# Interface changes in a nanobody designed against a nuclear transport factor 2 family protein

The target is a nuclear transport factor 2 family protein from Thermoleophilia.

Target sequence: MGAHLDHIRSYYEALNTGDADLVASHFTDDATHFYTRLGPHRGREIADNAKWGVEVADGQWWMEHGIESGDEAVIEWTMTWRDPKSGEKRLNRGTEWFRLDADGKITEIRAYHHGDPKNPQGDLIGFDHEDRGYTMMKDWKPPR

Starting nanobody, numbered sequentially along the chain: EVQLVESGGGLVQAGGSLRLSCVASGIIISKAILAWYRQPPGNERDWVATIMGPSIVYADSVKGRFTVSRDNAKNTLYLQMNSLEPEDTATYYCWDIFSDIWGQGTLVTVSS

Predicted starting complex, target first:
Amino acid sequence: MGAHLDHIRSYYEALNTGDADLVASHFTDDATHFYTRLGPHRGREIADNAKWGVEVADGQWWMEHGIESGDEAVIEWTMTWRDPKSGEKRLNRGTEWFRLDADGKITEIRAYHHGDPKNPQGDLIGFDHEDRGYTMMKDWKPPR
Amino acid sequence: EVQLVESGGGLVQAGGSLRLSCVASGIIISKAILAWYRQPPGNERDWVATIMGPSIVYADSVKGRFTVSRDNAKNTLYLQMNSLEPEDTATYYCWDIFSDIWGQGTLVTVSS
């Protein structure tokens, strides 16, 4: 596993702590996080949003798989969270592309989320996620 | 069940202002990730602004002219639109990312 994937794994671990300073230490001040269906967020906003997600929804992220080449990396992630109104447990799958600078800091994140309301988790049809070792809802132990 | 209902659209002259409302039920606005989109006549929906936790971000085309706010007591999201231009003519929608529910839309027409 390369140094970029090690750093990205540390970033995902930091997200799960809800410590915005720790999250922010992984990227440059002007790093930009792009989303499929939301506008871009920059710098400290990325970290503050992650902290907020843990606080209001018990958000947790898993890095399932990743590859790196040059100054780029791509990973598959799973996210679990609790609907703040109903308390209902939710799970989502997606991918993120990363760019890193010469010092190994994240400069760009491109997040790809599934948008089909008939498949809100974004599961791959015909793909046995559990048998292939992906995170399942039962693996998540939310603080409540 | 999540419902989003937009209102406040109408006809306005260029340079004017409007405030749109999005009344939510089935979600807690202060704990949601919400966005405003707009669909110009004959075109696809374009992103306008997102409110996500402590952050509000805007499309470059509206930055400085449009402002998003919330009234948590009324469970309502607002879009204040100032210095309106004819290219702002569109049906405006609010959207909740996690439920993937859209409102019915409210039409804004900006005349020159």
């Amino acid at each position: 596993m390369g140094a970029h994937l090690d750093h990205i794994r540390s970033y995902y671990e930091a997200l799960n702590t809800g410590d915005a300073d720790l999250v922010a230490s992984h990227f440059t001040d002007d790093a930009t996080h792009f989303y499929t269906r939301l506008g871009p967020h920059r710098g400290r906003e990325i970290a503050d949003n992650a902290k907020w997600g843990v606080e209001v929804a018990d958000g947790q992220w898993w890095m399932e798989h990743g590859i790196e080449s040059g100054d780029e990396a791509v990973i598959e992630w799973t996210m679990t969270w609790r609907d703040p109104k109903s308390g209902e447990k939710r799970l989502n799958r997606g991918t993120e592309w990363f760019r890193l600078d010469a010092d190994g800091k994240i400069t760009e994140i491109r997040a790809y989320h599934h948008g089909d309301p008939k498949n809100p988790q974004g599961d791959l049809i015909g793909f046995d996620h559990e048998d292939r070792g992906y995170t399942m809802m039962k693996d998540w132990k939310p603080p409540r | 069940e999540v419902q989003l209902v937009e209102s406040g659209g109408g006809l306005v002259q260029a340079g004017g202002s409007l405030r749109l409302s999005c009344v939510a039920s089935g979600i807690i606005i202060s704990k949601a990730i919400l966005a405003w989109y707009r669909q110009p006549p004959g075109n696809e929906r374009d992103w306008v602004a997102t409110i996500m936790g402590p952050s509000i971000v805007y499309a470059d085309s509206v930055k400085g002219r449009f402002t998003v706010s919330r009234d948590n007591a009324k469970n309502t999201l607002y879009l204040q639109m100032n210095s309106l231009e004819p290219e702002d003519t569109a049906t405006y929608y609010c959207w909740d990312i996690f439920s993937d529910i859209w409102g019915q839309g409210t039409l804004v027409t900006v005349s020159s």

All structures and outcomes described here are computed predictions rather than measurements.

## 1. Ile27Asp/Asp100Ser

In the starting nanobody, the initial working design, CDR1 Ile27 grazes target Lys85 and CDR3 Asp100 forms a salt bridge with target Arg37. After Ile27Asp/Asp100Ser, the binder is predicted to hold the target more loosely. Asp27 has no stable partner, Ser100 only brushes Arg37, and binder Met52 loses target Tyr35. The missing charge pair is a plausible cause, although the changes are not separated.

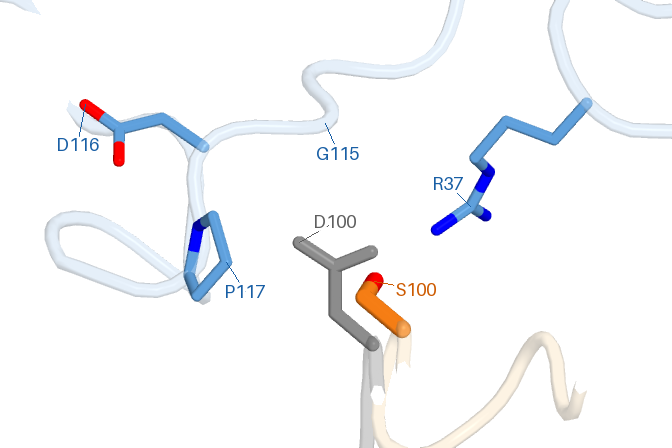
Asp100Ser, with the old side chain in gray, the new one in orange and target Arg37, Gly115, Asp116 and Pro117 in blue. Here and below, any dashes link polar atoms that lie close in one sampled model; some don't hold up in repeat predictions, and the text doesn't count them.

## 2. Gly53Asp

Binder Gly53, in CDR2, lightly touches target Trp52. If Gly53Asp were made, binding would be expected to suffer severely. The variant cannot be placed reliably on the target, perhaps because the loop needs glycine's small size or backbone freedom.

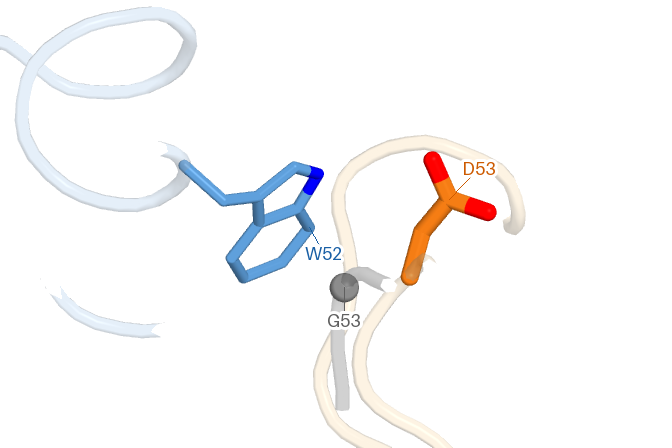
Gly53Asp laid onto the earlier design's pose, beside target Trp52.

## 3. Gly53Leu/Val57Ala

This trial changes binder Gly53, beside target Trp52, together with CDR2 Val57, which rests on target Gly39 and His41. The pair greatly weakens the predicted interaction. No dependable complex emerges. Since leucine fares as badly as aspartate, crowding at position 53 seems likelier than a charge effect, though Ala57 may contribute.

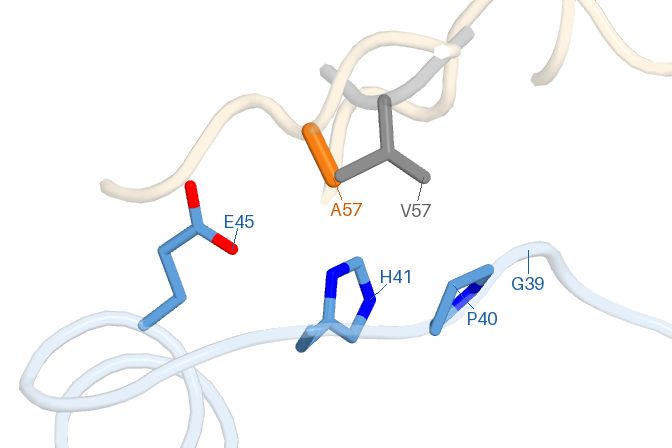
Val57Ala with target Gly39, Pro40, His41 and Glu45.

## 4. Lys31Thr/Met52Arg

CDR1 Lys31 lies against target Val56 and Pro84, and CDR2 Met52 against target Tyr35, His41 and Asn49. Of the working design and this variant, the better predicted binder is the working design. Thr31 keeps both partners, while Arg52 trades Tyr35 for target Trp52. Binder Gly26 gains a backbone hydrogen bond to target Lys85, but binder Thr50 loses target Leu38. Arginine's charge may be poorly accommodated in this partly aromatic site.

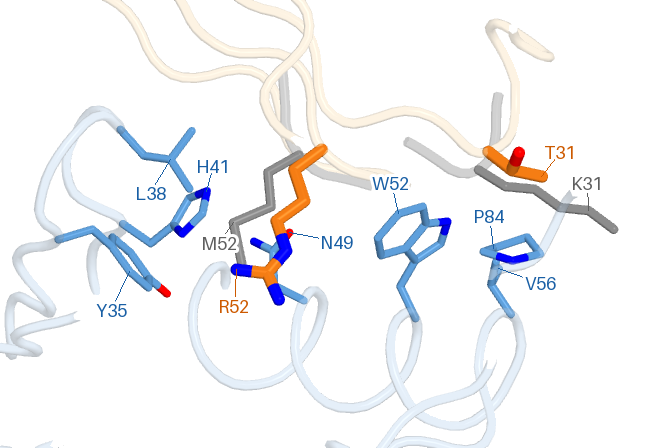
Met52Arg and Lys31Thr with target Tyr35, Leu38, His41, Asn49, Trp52, Val56 and Pro84.

## 5. Gly53Arg/Ile97Asn

Binder Gly53 skims target Trp52, and CDR3 Ile97 makes a nonpolar contact with target Leu38. After Gly53Arg/Ile97Asn, the modelled hold on the target is far looser, and the binding geometry is uncertain. Losing the glycine could suffice to explain this, so the effect of Asn97 remains unknown.

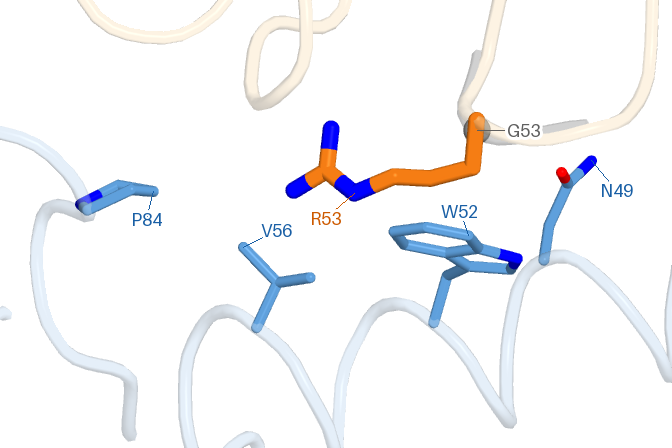
Gly53Arg with target Asn49, Trp52, Val56 and Pro84.

## 6. Phe98Ser

CDR3 Phe98 leans on Trp81 in a target strand. With Phe98Ser, binding is expected to improve, and the change enters the working design. Serine still contacts Trp81, and binder Thr50 now reaches target His41. Removing the bulky ring may let the nanobody settle more closely elsewhere.

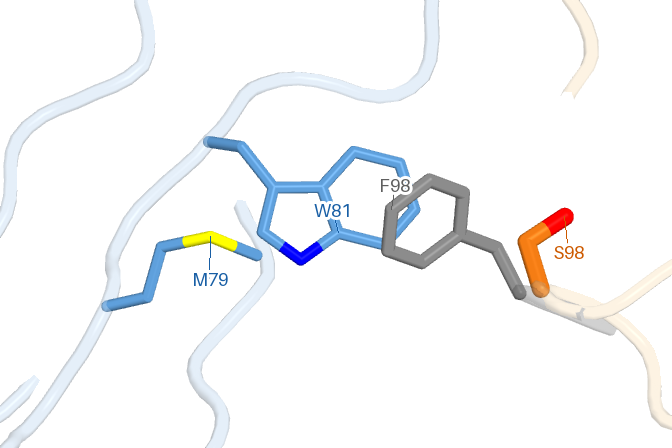
Phe98Ser with target Met79 and Trp81.

## 7. Gly26Asp/Ser30Val

In CDR1, Gly26 and Ser30 make glancing contacts with target Lys85 and Trp52, respectively. Together the changes weaken the computed interaction. Both contacts stay marginal, with no salt bridge from Asp26 to Lys85, and binder Ser98 loses target Trp81. The local contacts do not explain the decline.

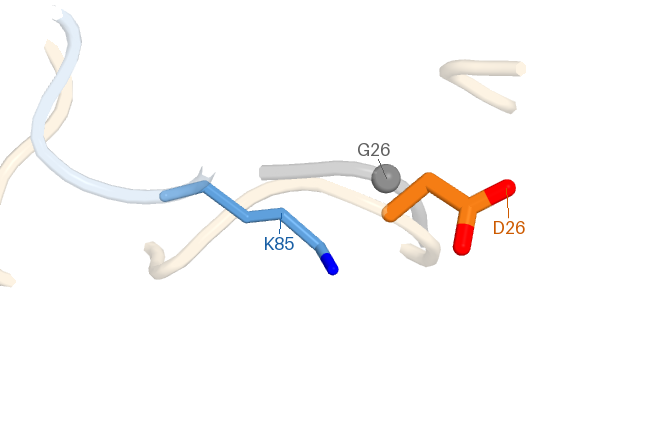
Gly26Asp with target Lys85.

## 8. Ile33Val/Val57Ala

CDR1 Ile33 spans target Leu38 and Trp52, while binder Val57 meets target His41. Between this variant and the working design, the prediction favors the working design. Val33 retains both partners, but Ala57 scarcely reaches target Pro40 and His41. Binder Trp47 loses Leu38, and binder Thr50 loses both His41 and its hydrogen bond to the Leu38 backbone. The shorter side chains probably support this target loop less well.

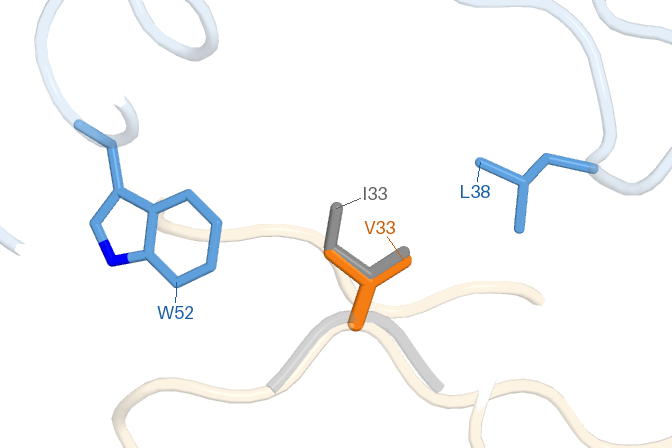
Ile33Val with target Leu38 and Trp52.

## 9. Asp100Lys

Binder Asp100 pairs with the positive side chain of target Arg37. After Asp100Lys, the binder is predicted to grip far more loosely than the working design. No reliable bound arrangement is found. Replacing attraction with repulsion is the likely reason, consistent with the milder loss in the trial containing neutral Ser100.

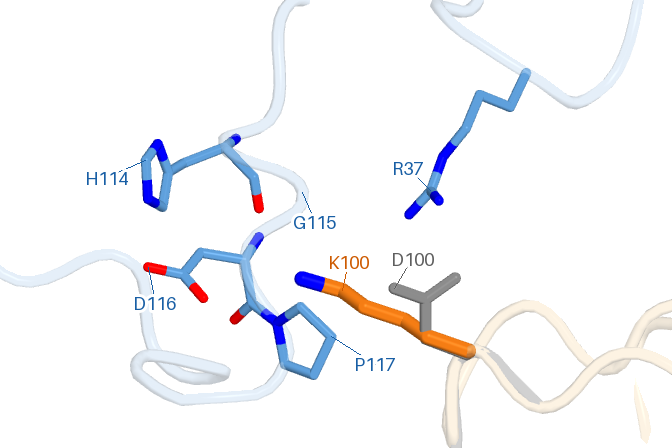
Asp100Lys laid onto the earlier design's pose, with target Arg37, His114, Gly115, Asp116 and Pro117.

## 10. Val57His

Binder Val57 sits against target His41. If Val57His were made, predicted binding would be badly compromised. Histidine contacts target Pro40 and His41 and hydrogen-bonds to the Pro40 backbone and target Glu45. However, binder Trp47 loses target Leu38, and binder Thr50 loses His41 and its bond to the Leu38 backbone. The new polar bonds apparently cannot repay the disturbance to these neighbors.

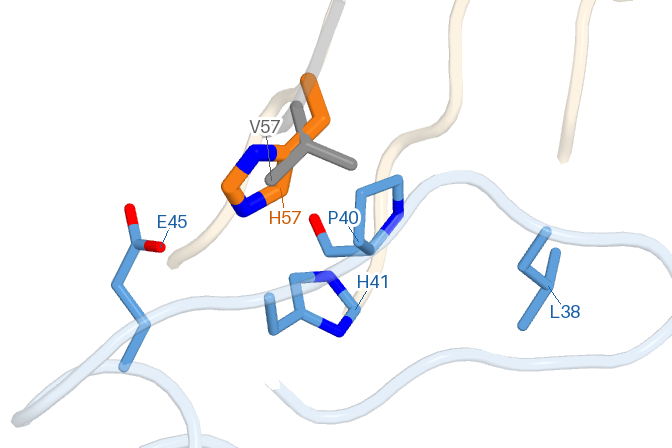
Val57His with target Leu38, Pro40, His41 and Glu45.

## 11. Ile28Val/Thr50Ile

CDR1 Ile28 rests on target Lys85, while CDR2 Thr50 contacts target Leu38 and His41 and hydrogen-bonds to the Leu38 backbone. This pair of changes sharply weakens the modelled interaction. Val28 has no lasting contact, and Ile50, lacking a hydroxyl, keeps only the packing against Leu38. Binder Ile33 and Trp47 lose Leu38, and binder Tyr37 loses its bond to the target Arg37 backbone, although binder Val57 gains target Gly39. Either change could underlie the poorer fit.

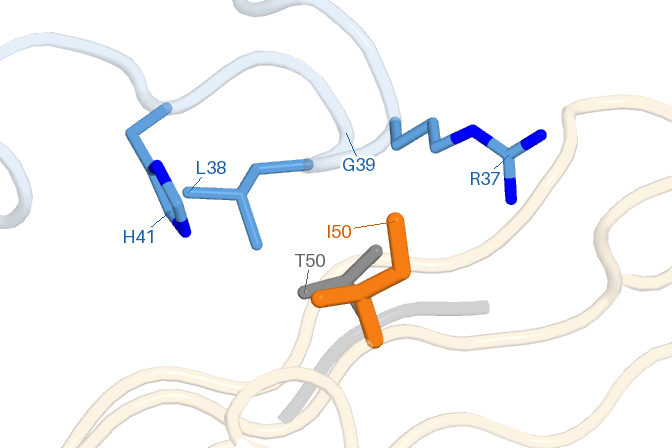
Thr50Ile with target Arg37, Leu38, Gly39 and His41.

## 12. Lys31Glu

Binder Lys31 lies across target Val56 and Pro84. Of the working design and the Lys31Glu variant, the working design is by far the better predicted binder. Glutamate keeps both contacts, but binder Thr50 loses target His41 and binder Trp95 loses target Leu38. The reversed charge may shift the nanobody, though the contacts at position 31 do not explain so large a loss.

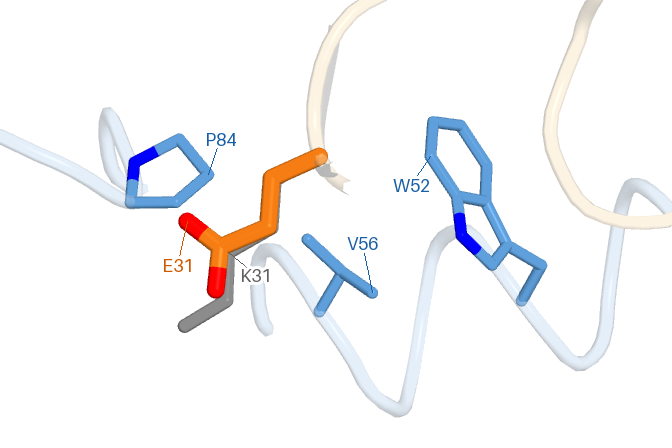
Lys31Glu with target Trp52, Val56 and Pro84.

## 13. Thr50Met/Met52Asn

Binder Thr50 engages target Leu38 and His41, and binder Met52 covers target Tyr35, His41 and Asn49. After Thr50Met/Met52Asn, the expected hold on the target is much looser. The complex cannot be modelled with confidence. Methionine removes the hydrogen-bonding hydroxyl at 50 and asparagine reduces nonpolar surface at 52, so both may contribute.

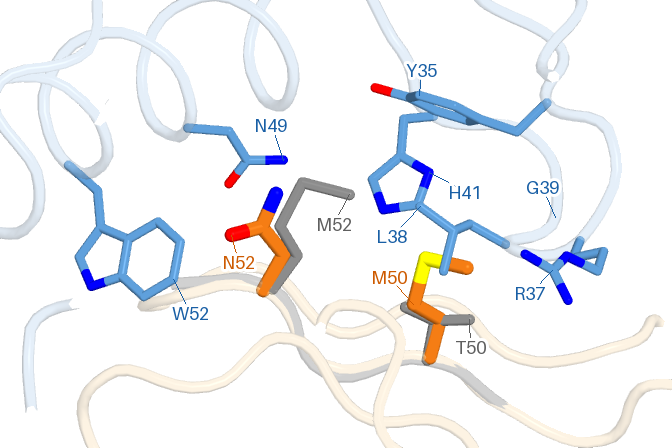
Met52Asn and Thr50Met laid onto the earlier design's pose, with target Tyr35, Arg37, Leu38, Gly39, His41, Asn49 and Trp52.

## 14. Ile27Ser/Pro54Gly

Binder Ile27 has no persistent target contact, whereas CDR2 Pro54 sits on Asp48 and Trp52 of a target helix. The combined change strongly weakens the predicted interaction and leaves no well-defined pose. Pro54Gly is the likelier cause, since it removes a packing ring and probably loosens the loop beside binder Gly53, but it is not tested alone.

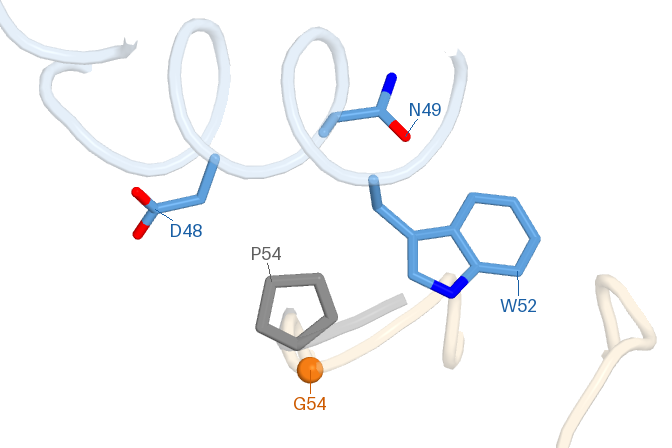
Pro54Gly with target Asp48, Asn49 and Trp52.

## 15. Ile28Gln

Binder Ile28 lies along target Lys85. Compared with Ile28Gln, the working design is predicted to bind far better. Glutamine finds no steady partner, and binder Thr50 loses target His41, which gains a hydrogen bond with binder Ser55. Valine also lost Lys85, suggesting that this contact needs both reach and nonpolar character.

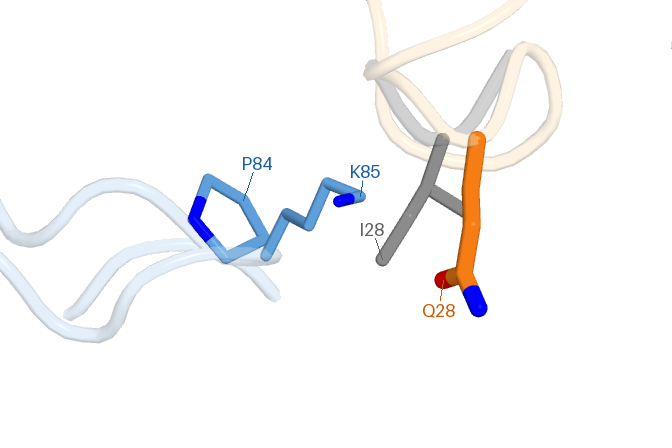
Ile28Gln with target Pro84 and Lys85.

## 16. Ala32Ser/Met52Trp

CDR1 Ala32 grazes target Trp52, and binder Met52 contacts target Tyr35, His41 and Asn49. After Ala32Ser/Met52Trp, the variant is the better predicted binder of the two designs, and both changes are carried forward. Ser32 remains marginal, while the binder's new Trp52 keeps methionine's partners and adds target Leu38 and target Trp52. Its broad ring probably fills the space between the target's loop and helix, although a contribution from Ser32 cannot be excluded.

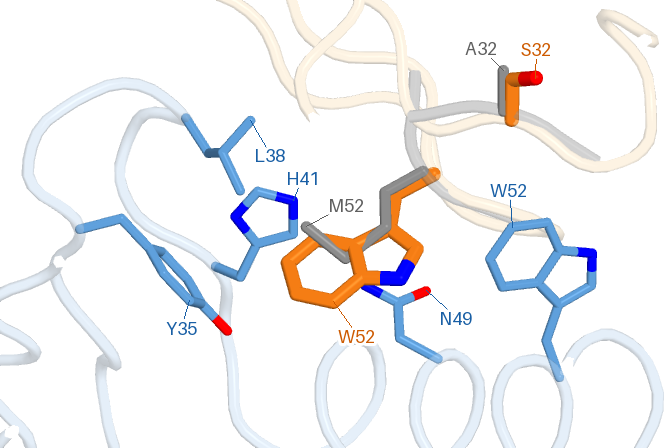
Met52Trp and Ala32Ser with target Tyr35, Leu38, His41, Asn49 and Trp52.

## 17. Ile97Thr

Binder Ile97 rests against target Leu38. After Ile97Thr, the binder is predicted to hold on about as tightly as the working design, which keeps isoleucine. Threonine only brushes Leu38. This may matter little because several other binder residues already surround that leucine.

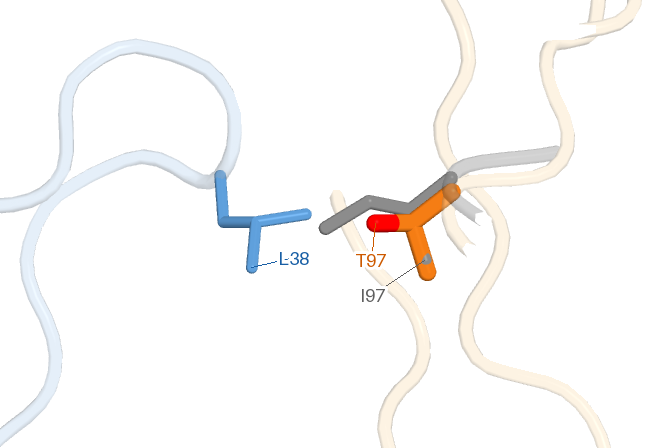
Ile97Thr with target Leu38.

## 18. Ser55Thr/Ile97Leu

CDR2 Ser55 touches target Glu45 and hydrogen-bonds to target Asn49, while binder Ile97 contacts target Leu38. With Ser55Thr/Ile97Leu, binding is expected to improve, and both changes join the working design. Thr55 preserves serine's interactions and adds packing against Asn49, while Leu97 keeps Leu38. Threonine's extra methyl group is a plausible source of the gain, but leucine may also fit better.

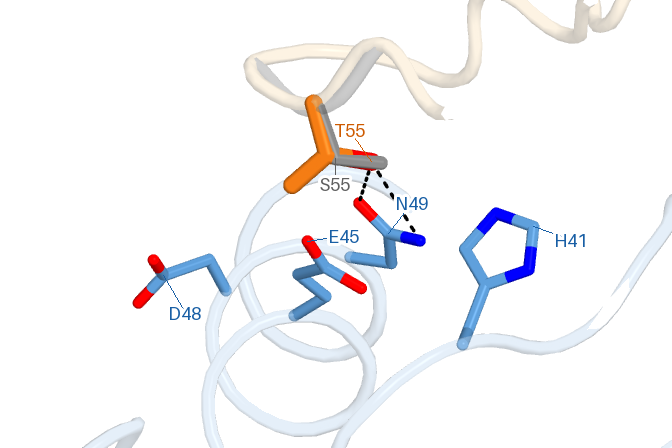
Ser55Thr with target His41, Glu45, Asp48 and Asn49.

## The resulting design and the target's preferences

The best design combines Ala32Ser/Met52Trp/Ser55Thr/Ile97Leu/Phe98Ser. It is predicted to bind far better than the starting nanobody, with a confidently modelled interface.

Final sequence: EVQLVESGGGLVQAGGSLRLSCVASGIIISKSILAWYRQPPGNERDWVATIWGPTIVYADSVKGRFTVSRDNAKNTLYLQMNSLEPEDTATYYCWDLSSDIWGQGTLVTVSS

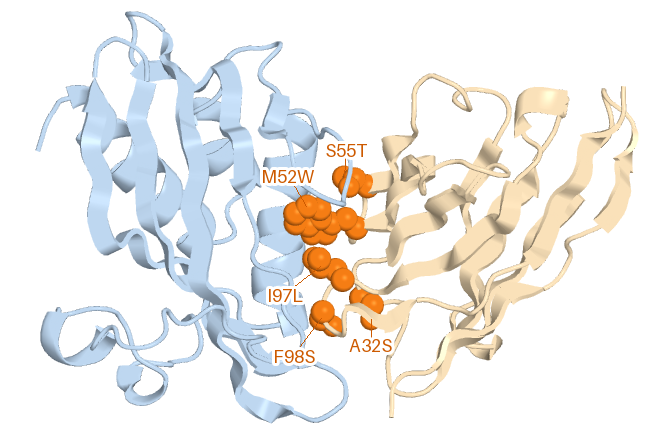
The final complex, with the target in pale blue, the binder in pale orange and side chains that differ from the start as orange spheres.

The predictions favor a binder that closely surrounds the target loop from Tyr35 to His41. Binder Ile33, Trp47, Thr50, Trp52, Trp95 and Leu97 enclose target Leu38, while binder Tyr37 and Asp100 hold target Arg37 by its backbone and side chain, respectively. The preferred binder residues here are an acid at 100, a small hydroxyl-bearing threonine at 50, a compact valine at 57 and, apparently, a large aromatic at 52. Position 97 is more tolerant, and serine is preferred to phenylalanine at 98.

Against the target helix, the models favor binder Gly53 and Pro54, followed by a hydroxyl at 55 that bonds to target Asn49. Near target Pro84 and Lys85, they favor keeping the binder's nonpolar Ile28 and positively charged Lys31. They argue against adding a side chain at 53, reversing the charge at 31 or 100, placing a polar residue at 28, or gaining hydrogen bonds at the expense of the fit around target Leu38 and His41.